Side-chain swaps in a minibinder against YdaF

Target, the bacterial ribosomal N-acetyltransferase YdaF: MLKGNNIHIRAIREADLDELARHLNDIEGRGEFLPTIMVSNAELHRQYNEDGFISEASSRFLITDHSGHILGSVWAFKSVPYFDAMEVGYHIFEPQNCGKGFASEALRLFTDFLFESQQINRVEVRVSTENTASENVAKKIGFVYEGTNREAAFSKGKLFDMHMYSIIRRDWQQV

Starting minibinder, 78 residues: MKAEELEKIIREMAEKIKSPEDFKELYEFAKENAAGIQGEPEDDYAVYIHLEDDYYSANIFVAYDEDSKKIFINIQRR

Predicted structure:
């Protein structure tokens, strides 16, 4: 669907679901800041069969290299129903693929995609205050700090403060 | 052509997709007629289409999974 310099972003196919389940259930690969909720293959197949992970309220895609190897996932959802906005998340599944600019390129491509394909004014991302890598990704592509939600997230027995970052259409159009 | 009429045509084309060639036909029609388009006809058979005129706006996502033969259509209207 989207072609970048080092990565592609594409729709999820039925053939991807077993590999996706392995990555989503890899507790070490999820790191410290993503939920530890396990997902069954049956539930992924049910979600796939329902809408292919694409609905009015949310979407999920895969991040691949140019050879088609799955690197991670990127997704969008309406976190506040009355905002003219979409919130974005992303995850590079394996540690050896982190720190190579894949997340930054994916967030930039996907942000551009959302603004070009939807009549929204904002793209938002929330990052744990302790997740400096993800915060740097948002800053690098032009997201602006808007505040911190105190103790807003819980993962692996720990509460985290969450930074809110956004980019608005007016500023995106100047890039 | 009006955005509402284009939406109906694209939705009907999408509902009839049975092959990569059918997807490509939809892609080329949308490329010639839509206000915006994102996707590639030969990669993952997925496209995001923006339709707009003075009185109507819609966003259409179409994905065809060649292996499962499933078609996913999502339409958001203003």
């Amino acid at each position: 669907m989207l072609k970048g310099n080092n990565i592609h972003i594409r729709a999820i196919r039925e053939a991807d679901l077993d590999e996706l389940a392995r990555h989503l259930n890899d507790i070490e690969g999820r790191g410290e800041f993503l939920p530890t909720i396990m997902v069954s293959n049956a539930e992924l197949h049910r979600q796939y069969n329902e809408d292919g992970f694409i609905s009015e309220a949310s979407s999920r895609f895969l991040i691949t290299d140019h050879s088609g190897h799955i690197l991670g996932s990127v997704w969008a959802f309406k976190s506040v129903p009355y905002f003219d906005a979409m919130e974005v998340g992303y995850h590079i599944f394996e540690p050896q693929n982190c720190g190579k600019g894949f997340a930054s390129e994916a967030l930039r491509l996907f942000t551009d995609f959302l603004f070009e394909s939807q009549q929204i004014n904002r793209v938002e991302v929330r990052v744990s205050t302790e997740n400096t890598a993800s915060e740097n990704v948002a800053k690098k592509i032009g997201f602006v700090y808007e505040g911190t939600n105190r103790e807003a997230a819980f993962s692996k027995g720990k509460l985290f403060d969450m930074h809110m970052y956004s980019i608005i259409r007016r500023d995106w159009q100047q890039v | 052509m009006k955005a509402e009429e284009l939406e109906k045509i694209i939705r009907e084309m999408a509902e009839k997709i049975k092959s990569p060639e059918d997807f490509k036909e939809l892609y080329e029609f949308a490329k010639e007629n839509a206000a915006g388009i994102q996707g590639e006809p030969e990669d993952d058979y997925a496209v995001y289409i923006h339709l707009e005129d003075d009185y109507y706006s819609a966003n259409i996502f179409v994905a065809y999974d060649e292996d499962s033969k499933k078609i996913f259509i999502n339409i958001q209207r203003r």

The site on the target includes the N-terminal Met1 to Lys3, Arg10 to Glu14, a stretch from Tyr48 to Phe61, Asp84, and Phe113 to Gln119. The binder meets it with four strands and their loops. Every structure and outcome here is computed, and none has been measured. Swaps are always in the binder, and each variant is made from the current lead and compared with it.

1. Q: Loop residue Asp43 forms a salt bridge with target Lys3. Is the D43E variant predicted to gain or lose affinity? A: Neither, so the starting design stays. Glu43 gives up the bridge, and its backbone hydrogen-bonds to target Arg13. This particular charge pair seems dispensable.

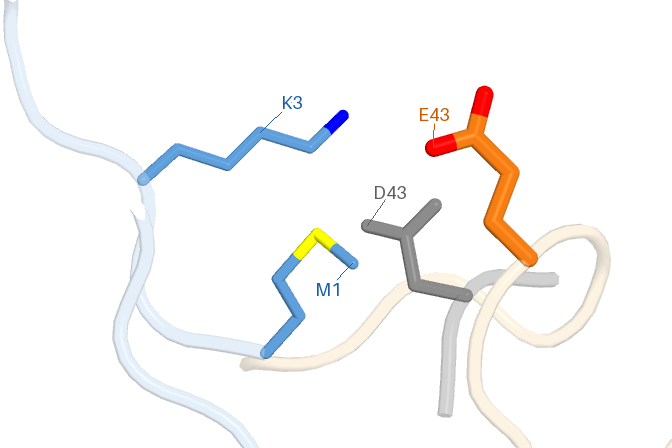
D43E near target Met1 and Lys3, with the old side chain gray, the new one orange and target residues blue. Dashes in these pictures mark polar contacts in a single prediction; the text counts only contacts that most of the models share.

2. Q: In the loops, Asp44 hydrogen-bonds to the target's Met1 backbone and packs on Met1 and Arg10, while Ser68 touches target Glu14 and hydrogen-bonds to target Tyr48. Good or bad for predicted binding: D44G+S68P? A: Very bad, and both are dropped. No reliable complex emerges. Each swap removes a hydrogen-bonding side chain and alters loop flexibility, so either could be responsible.

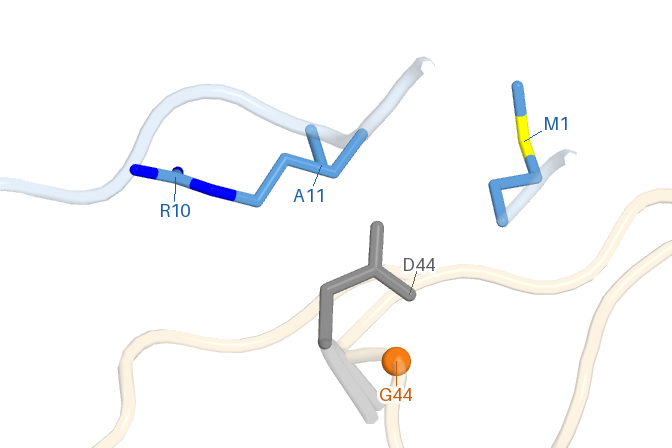
D44G, laid onto the earlier design's pose, with target Met1, Arg10 and Ala11.

3. Q: His50, on strand 2, only grazes target Gln119. Is H50R modelled as a tighter or a looser binder? A: Tighter, and it becomes the current lead. Arg50 just reaches target Glu116. A long, positive side chain may suit that acidic neighbor, though so light a contact hardly explains the gain.

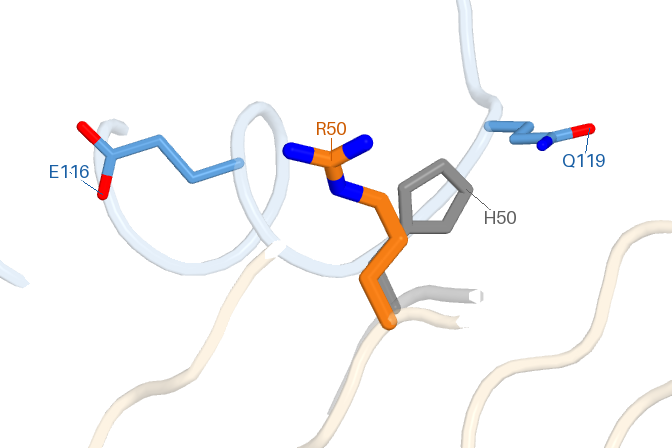
H50R with target Glu116 and Gln119.

4. Q: Binder Phe61, on strand 3, packs against target Ile54. Which way does predicted affinity move with F61K? A: Sharply downward, so Phe61 stays. The model cannot place the binder with confidence. Burying a charge against this hydrophobic patch is probably too costly.

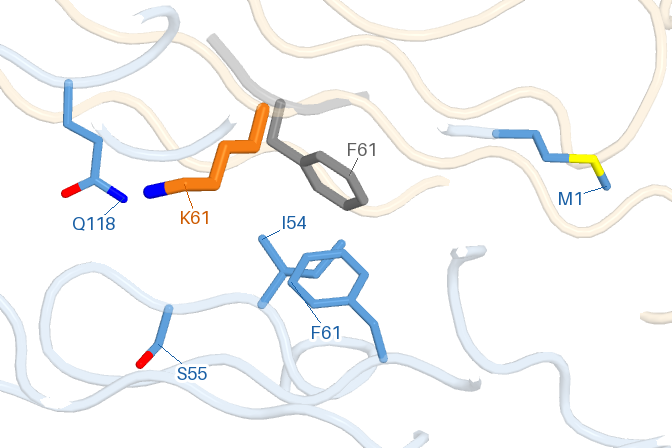
F61K with target Met1, Ile54, Ser55, Phe61 and Gln118.

5. Q: Ala46, on strand 2, brushes target Met1 and Ala11, and Asn74, on strand 4, rests on target Ser55. Does A46I+N74E improve computed binding? A: No, it is a large regression and is discarded. The docking becomes uncertain. Ile46 may crowd the interface, or Glu74 may be repelled by target Glu56, but the pair cannot be separated.

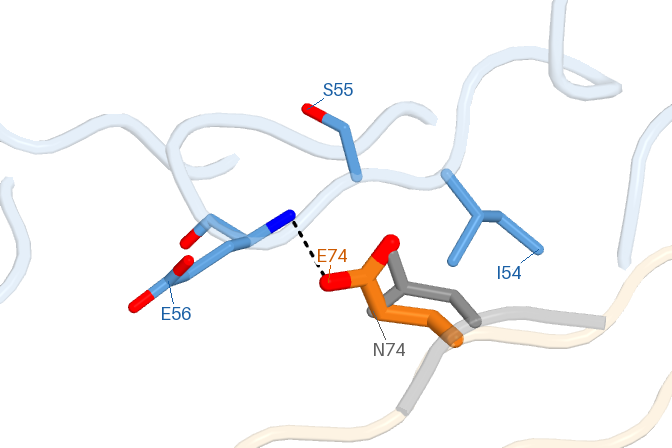
N74E with target Ile54, Ser55 and Glu56.

6. Q: Gln38, on strand 1, packs on target Leu2 and Phe113 and hydrogen-bonds to Glu116. Asn59, on strand 3, hydrogen-bonds to the target's Ser117 backbone. Is Q38I+N59S worth making? A: Probably, yes. A gain is predicted, and this becomes the current lead. Ile38 lies against target Phe113, Glu116 and Ser117, binder Ser59 keeps the hydrogen bond, and binder Glu40 gains a backbone-to-backbone bond with target Met1. A nonpolar side chain plausibly suits the Phe113 ring, but neither swap is tested alone.

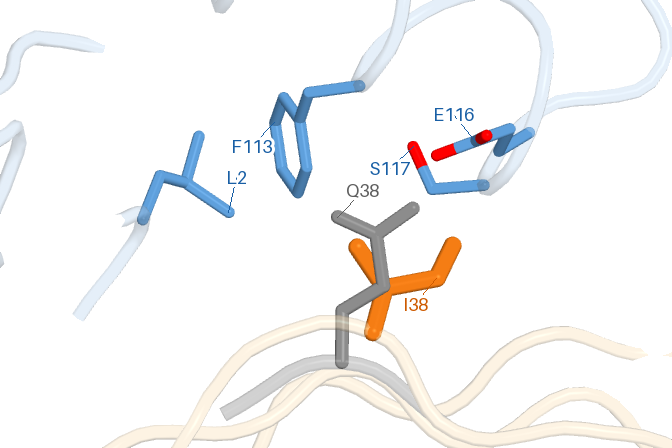
Q38I with target Leu2, Phe113, Glu116 and Ser117.

7. Q: Besides that backbone bond, loop residue Glu40 makes a salt bridge with target Lys3. Asp65, on strand 3, packs on target Arg13 and Tyr48 and hydrogen-bonds to that tyrosine and the Glu14 backbone. Is E40W+D65N expected to gain or lose affinity? A: It loses heavily and is set aside. No trustworthy pose is found. Both swaps remove a negative charge beside a positive target residue, which may be the cause.

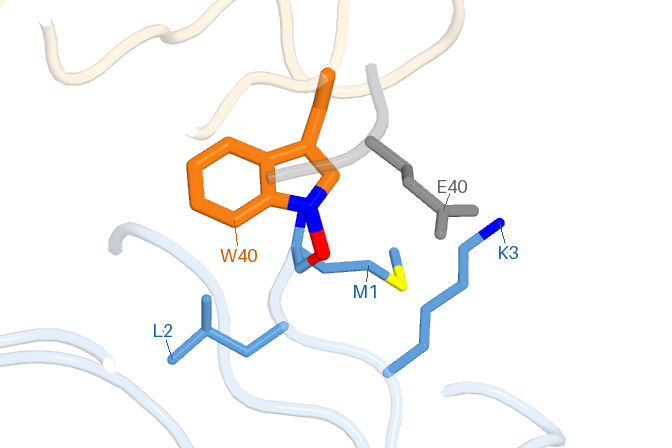
E40W with target Met1, Leu2 and Lys3.

8. Q: In the current lead, Asp43 bonds through its backbone to target Arg13, and Asp44 sits against target Met1 and Arg10. Good or bad for modelled binding: D43H+D44R? A: Very bad, so both aspartates stay. His43 barely reaches target Arg13, and both Arg44 and Glu40 lack the earlier hydrogen bonds to target Met1. Arg44 also brings a positive charge close to target Arg10, making repulsion a likely contributor.

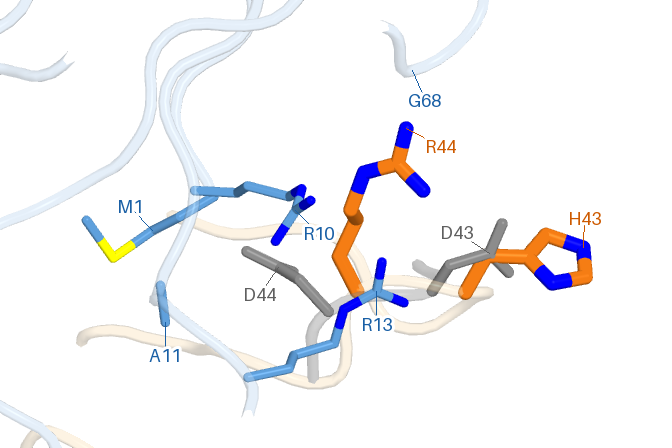
D43H+D44R with target Met1, Arg10, Ala11 and Arg13.

9. Q: On strand 3, Ser57 hydrogen-bonds to target Gln119, and Asp65 engages target Arg13, Glu14 and Tyr48. Is S57N+D65S predicted to bind more tightly or more loosely? A: Far more loosely, and it is dropped. Asn57 keeps its bond, but Ser65 retains only the hydrogen bond to target Tyr48, and binder Lys70 leaves that ring. A new bond from binder Asp67 to the target's Ala15 backbone does not compensate. The contacts point toward position 65 without proving it.

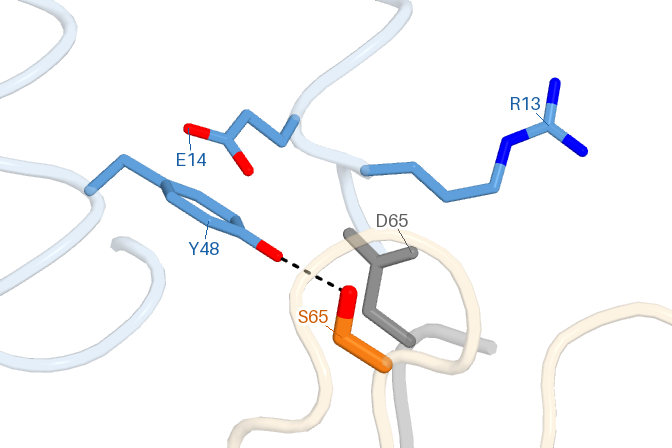
D65S with target Arg13, Glu14 and Tyr48.

10. Q: Glu40 holds target Met1 and Lys3, and Lys70, on strand 4, lies against target Tyr48. Where does computed affinity go with E40T+K70Y? A: Steeply down, leaving the current lead in place. The binder has no well-defined position on the target. Threonine cannot form the salt bridge, and tyrosine may be too bulky at 70. Either could account for the result.

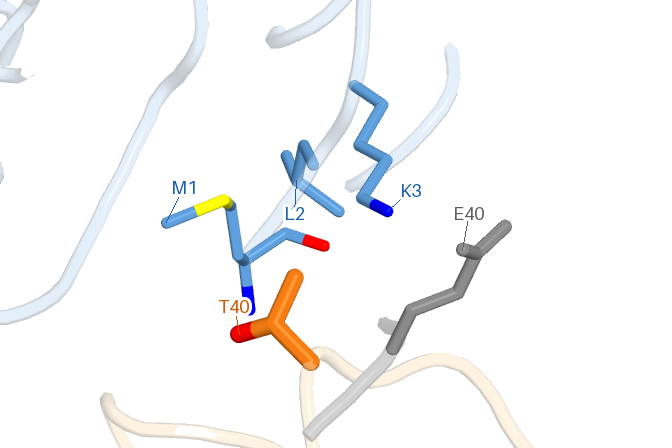
E40T, laid onto the earlier design's pose, with target Met1, Leu2 and Lys3.

11. Q: Ala46 lightly touches target Met1 and Ala11, and binder Phe61 packs on target Ile54. Is A46N+F61Y a predicted improvement in binding? A: No, it is a regression and is not kept. Both new residues keep those contacts, and binder Tyr48 gains a bond to the target's Ser117 backbone, but Glu40 loses its hold on target Met1 and Lys3. Added polar groups near nonpolar surface may shift the fit.

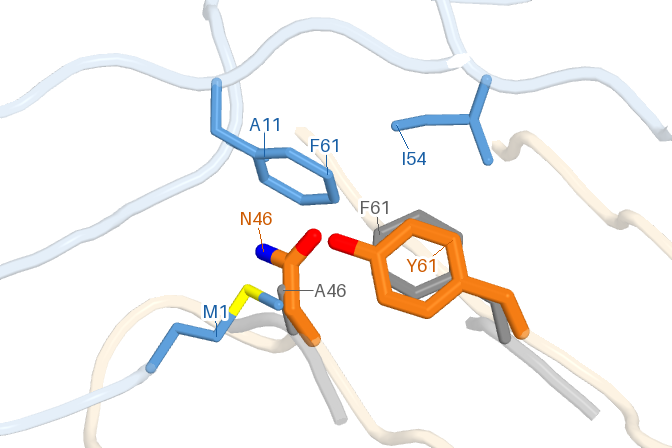
A46N+F61Y with target Met1, Ala11, Ile54 and Phe61.

12. Q: In the loops, Glu42 forms a salt bridge with target Lys3, and Asp67 skims target Ala15. Would E42Q+D67Q be worthwhile? A: Not for binding, as no change is expected, and neither is kept. Both glutamines touch those same residues only faintly. The bridge may be expendable because other acidic binder residues remain near target Lys3.

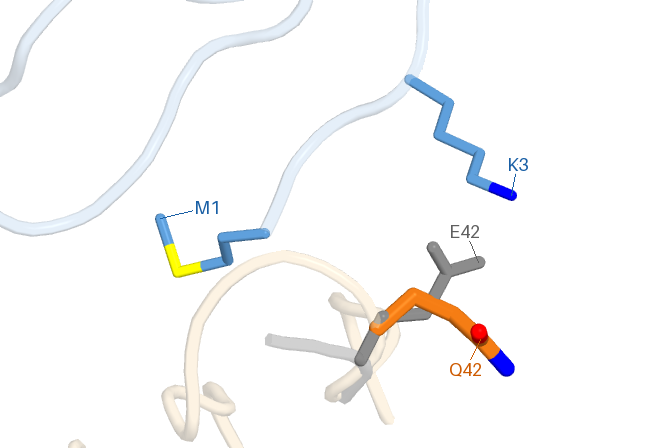
E42Q with target Met1 and Lys3.

13. Q: Lys8, in the first helix, has no steady target contact, while Asn74 packs on target Ile54 and Ser55. Does K8R+N74S gain or lose predicted affinity? A: Neither, and the current lead stands. Arg8 is also uninvolved, and Ser74 only grazes target Ile54, Ser55 and Glu56. The asparagine's amide appears unnecessary.

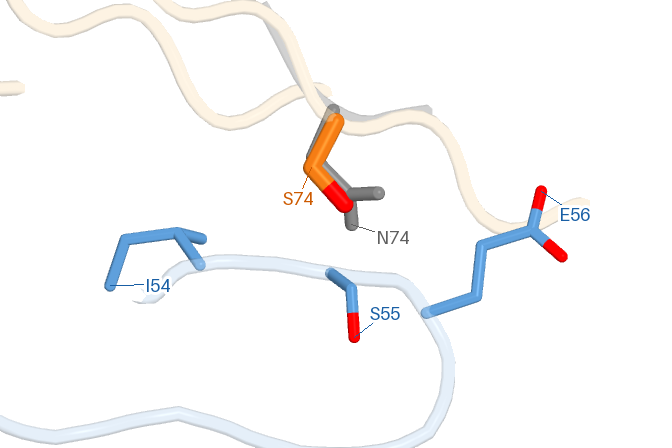
N74S with target Ile54, Ser55 and Glu56.

14. Q: Binder Phe61 and Asn74 both touch target Ile54, and Asn74 also meets Ser55. Good or bad for expected binding: F61M+N74A? A: Good, and both enter the current lead. Met61 packs on target Ile54 and Ser59, and Ala74 keeps the asparagine's contacts. Binder Tyr48 now reaches target Phe61, binder Phe72 reaches target Ile54, and binder Ser59 reaches target Gln118, although Ile38 and Glu40 lose some contact. A flexible side chain beside a small one may let the sheet settle more snugly.

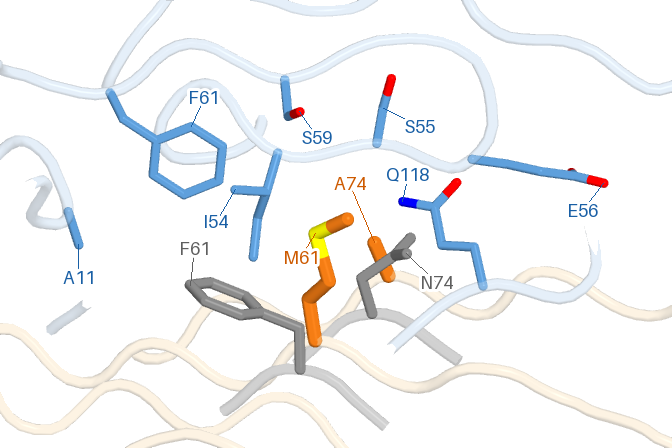
F61M+N74A with target Ile54, Ser55, Ser59, Phe61 and Gln118.

15. Q: The C-terminal Arg78 forms a salt bridge with target Asp84, packs on target Gln119 and hydrogen-bonds to its backbone. Is R78I computed to be a tighter or a looser binder? A: Much looser, so Arg78 stays. Ile78 keeps only the packing on target Gln119. With this the only swap, the lost charge pair and hydrogen bond are the likely cause.

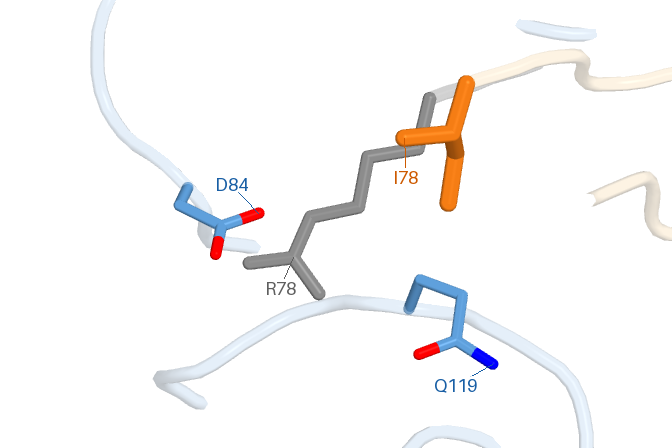
R78I with target Asp84 and Gln119.

16. Q: Met61 packs on target Ile54 and Ser59. In which direction does predicted affinity move with M61F? A: Downward, so Met61 is retained. The ring touches target Ile54 and Phe61, but binder Tyr48 loses target Phe61, and Asp44 loses target Arg10 and the Ala11 backbone. This isolates a benefit from methionine when Ala74 is present, perhaps because a rigid ring displaces neighboring contacts.

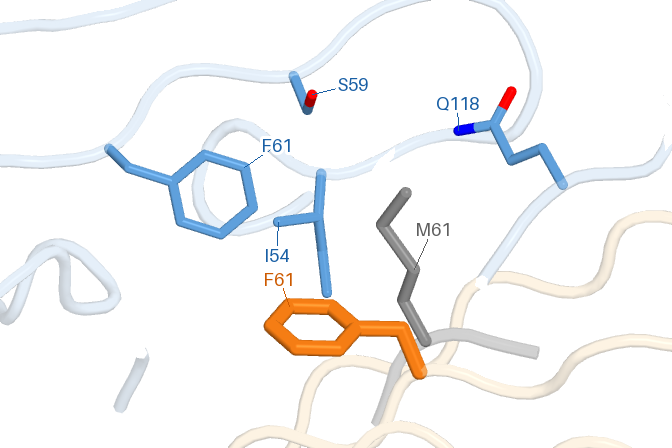
M61F with target Ile54, Ser59, Phe61 and Gln118.

The best design overall is variant 14, carrying Q38I+H50R+N59S+F61M+N74A. It is predicted to bind far better than the start, with a confidently modelled interface.

Final sequence: MKAEELEKIIREMAEKIKSPEDFKELYEFAKENAAGIIGEPEDDYAVYIRLEDDYYSASIMVAYDEDSKKIFIAIQRR

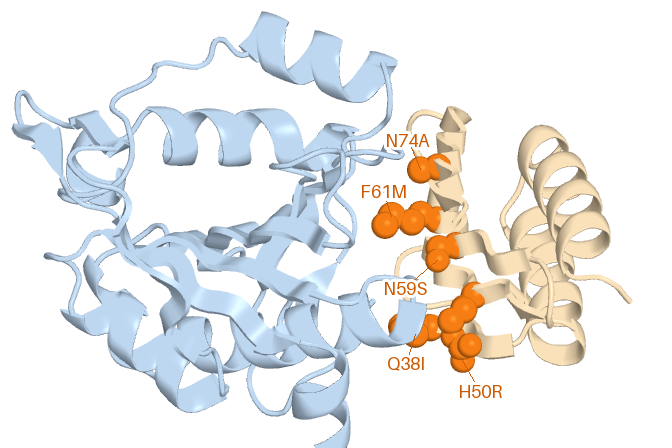
The final complex, with the target pale blue, the binder pale orange and the side chains that differ from the start as orange spheres.

For this target, the predictions favor a nonpolar center with well-matched charges around it. At binder position 61, flexible methionine suits target Ile54 better than phenylalanine, and lysine should be avoided. Nearby, binder Tyr48 packs on target Phe61 and Phe113, and Phe72 covers target Tyr48 and Ile54. Small, neutral residues fit at 74. Ile38 against target Phe113 and Ser59 at the target's Ser117 backbone are favored as a pair.

Around the edge, the predictions favor Arg78 for target Asp84 and Gln119, and Arg50, which in the final model bonds to the target's Glu116 backbone. They also support keeping Asp44 by target Met1 and Arg10, Asp65 by target Arg13, Glu14 and Tyr48, and Glu40 near target Lys3, though this evidence comes from paired swaps. Conservative changes at 42, 43 and 67 appear tolerated. Avoid a positive charge facing target Arg10 or a nonpolar residue at 78, and be cautious about enlarging Ala46 or replacing Ser68 and Lys70.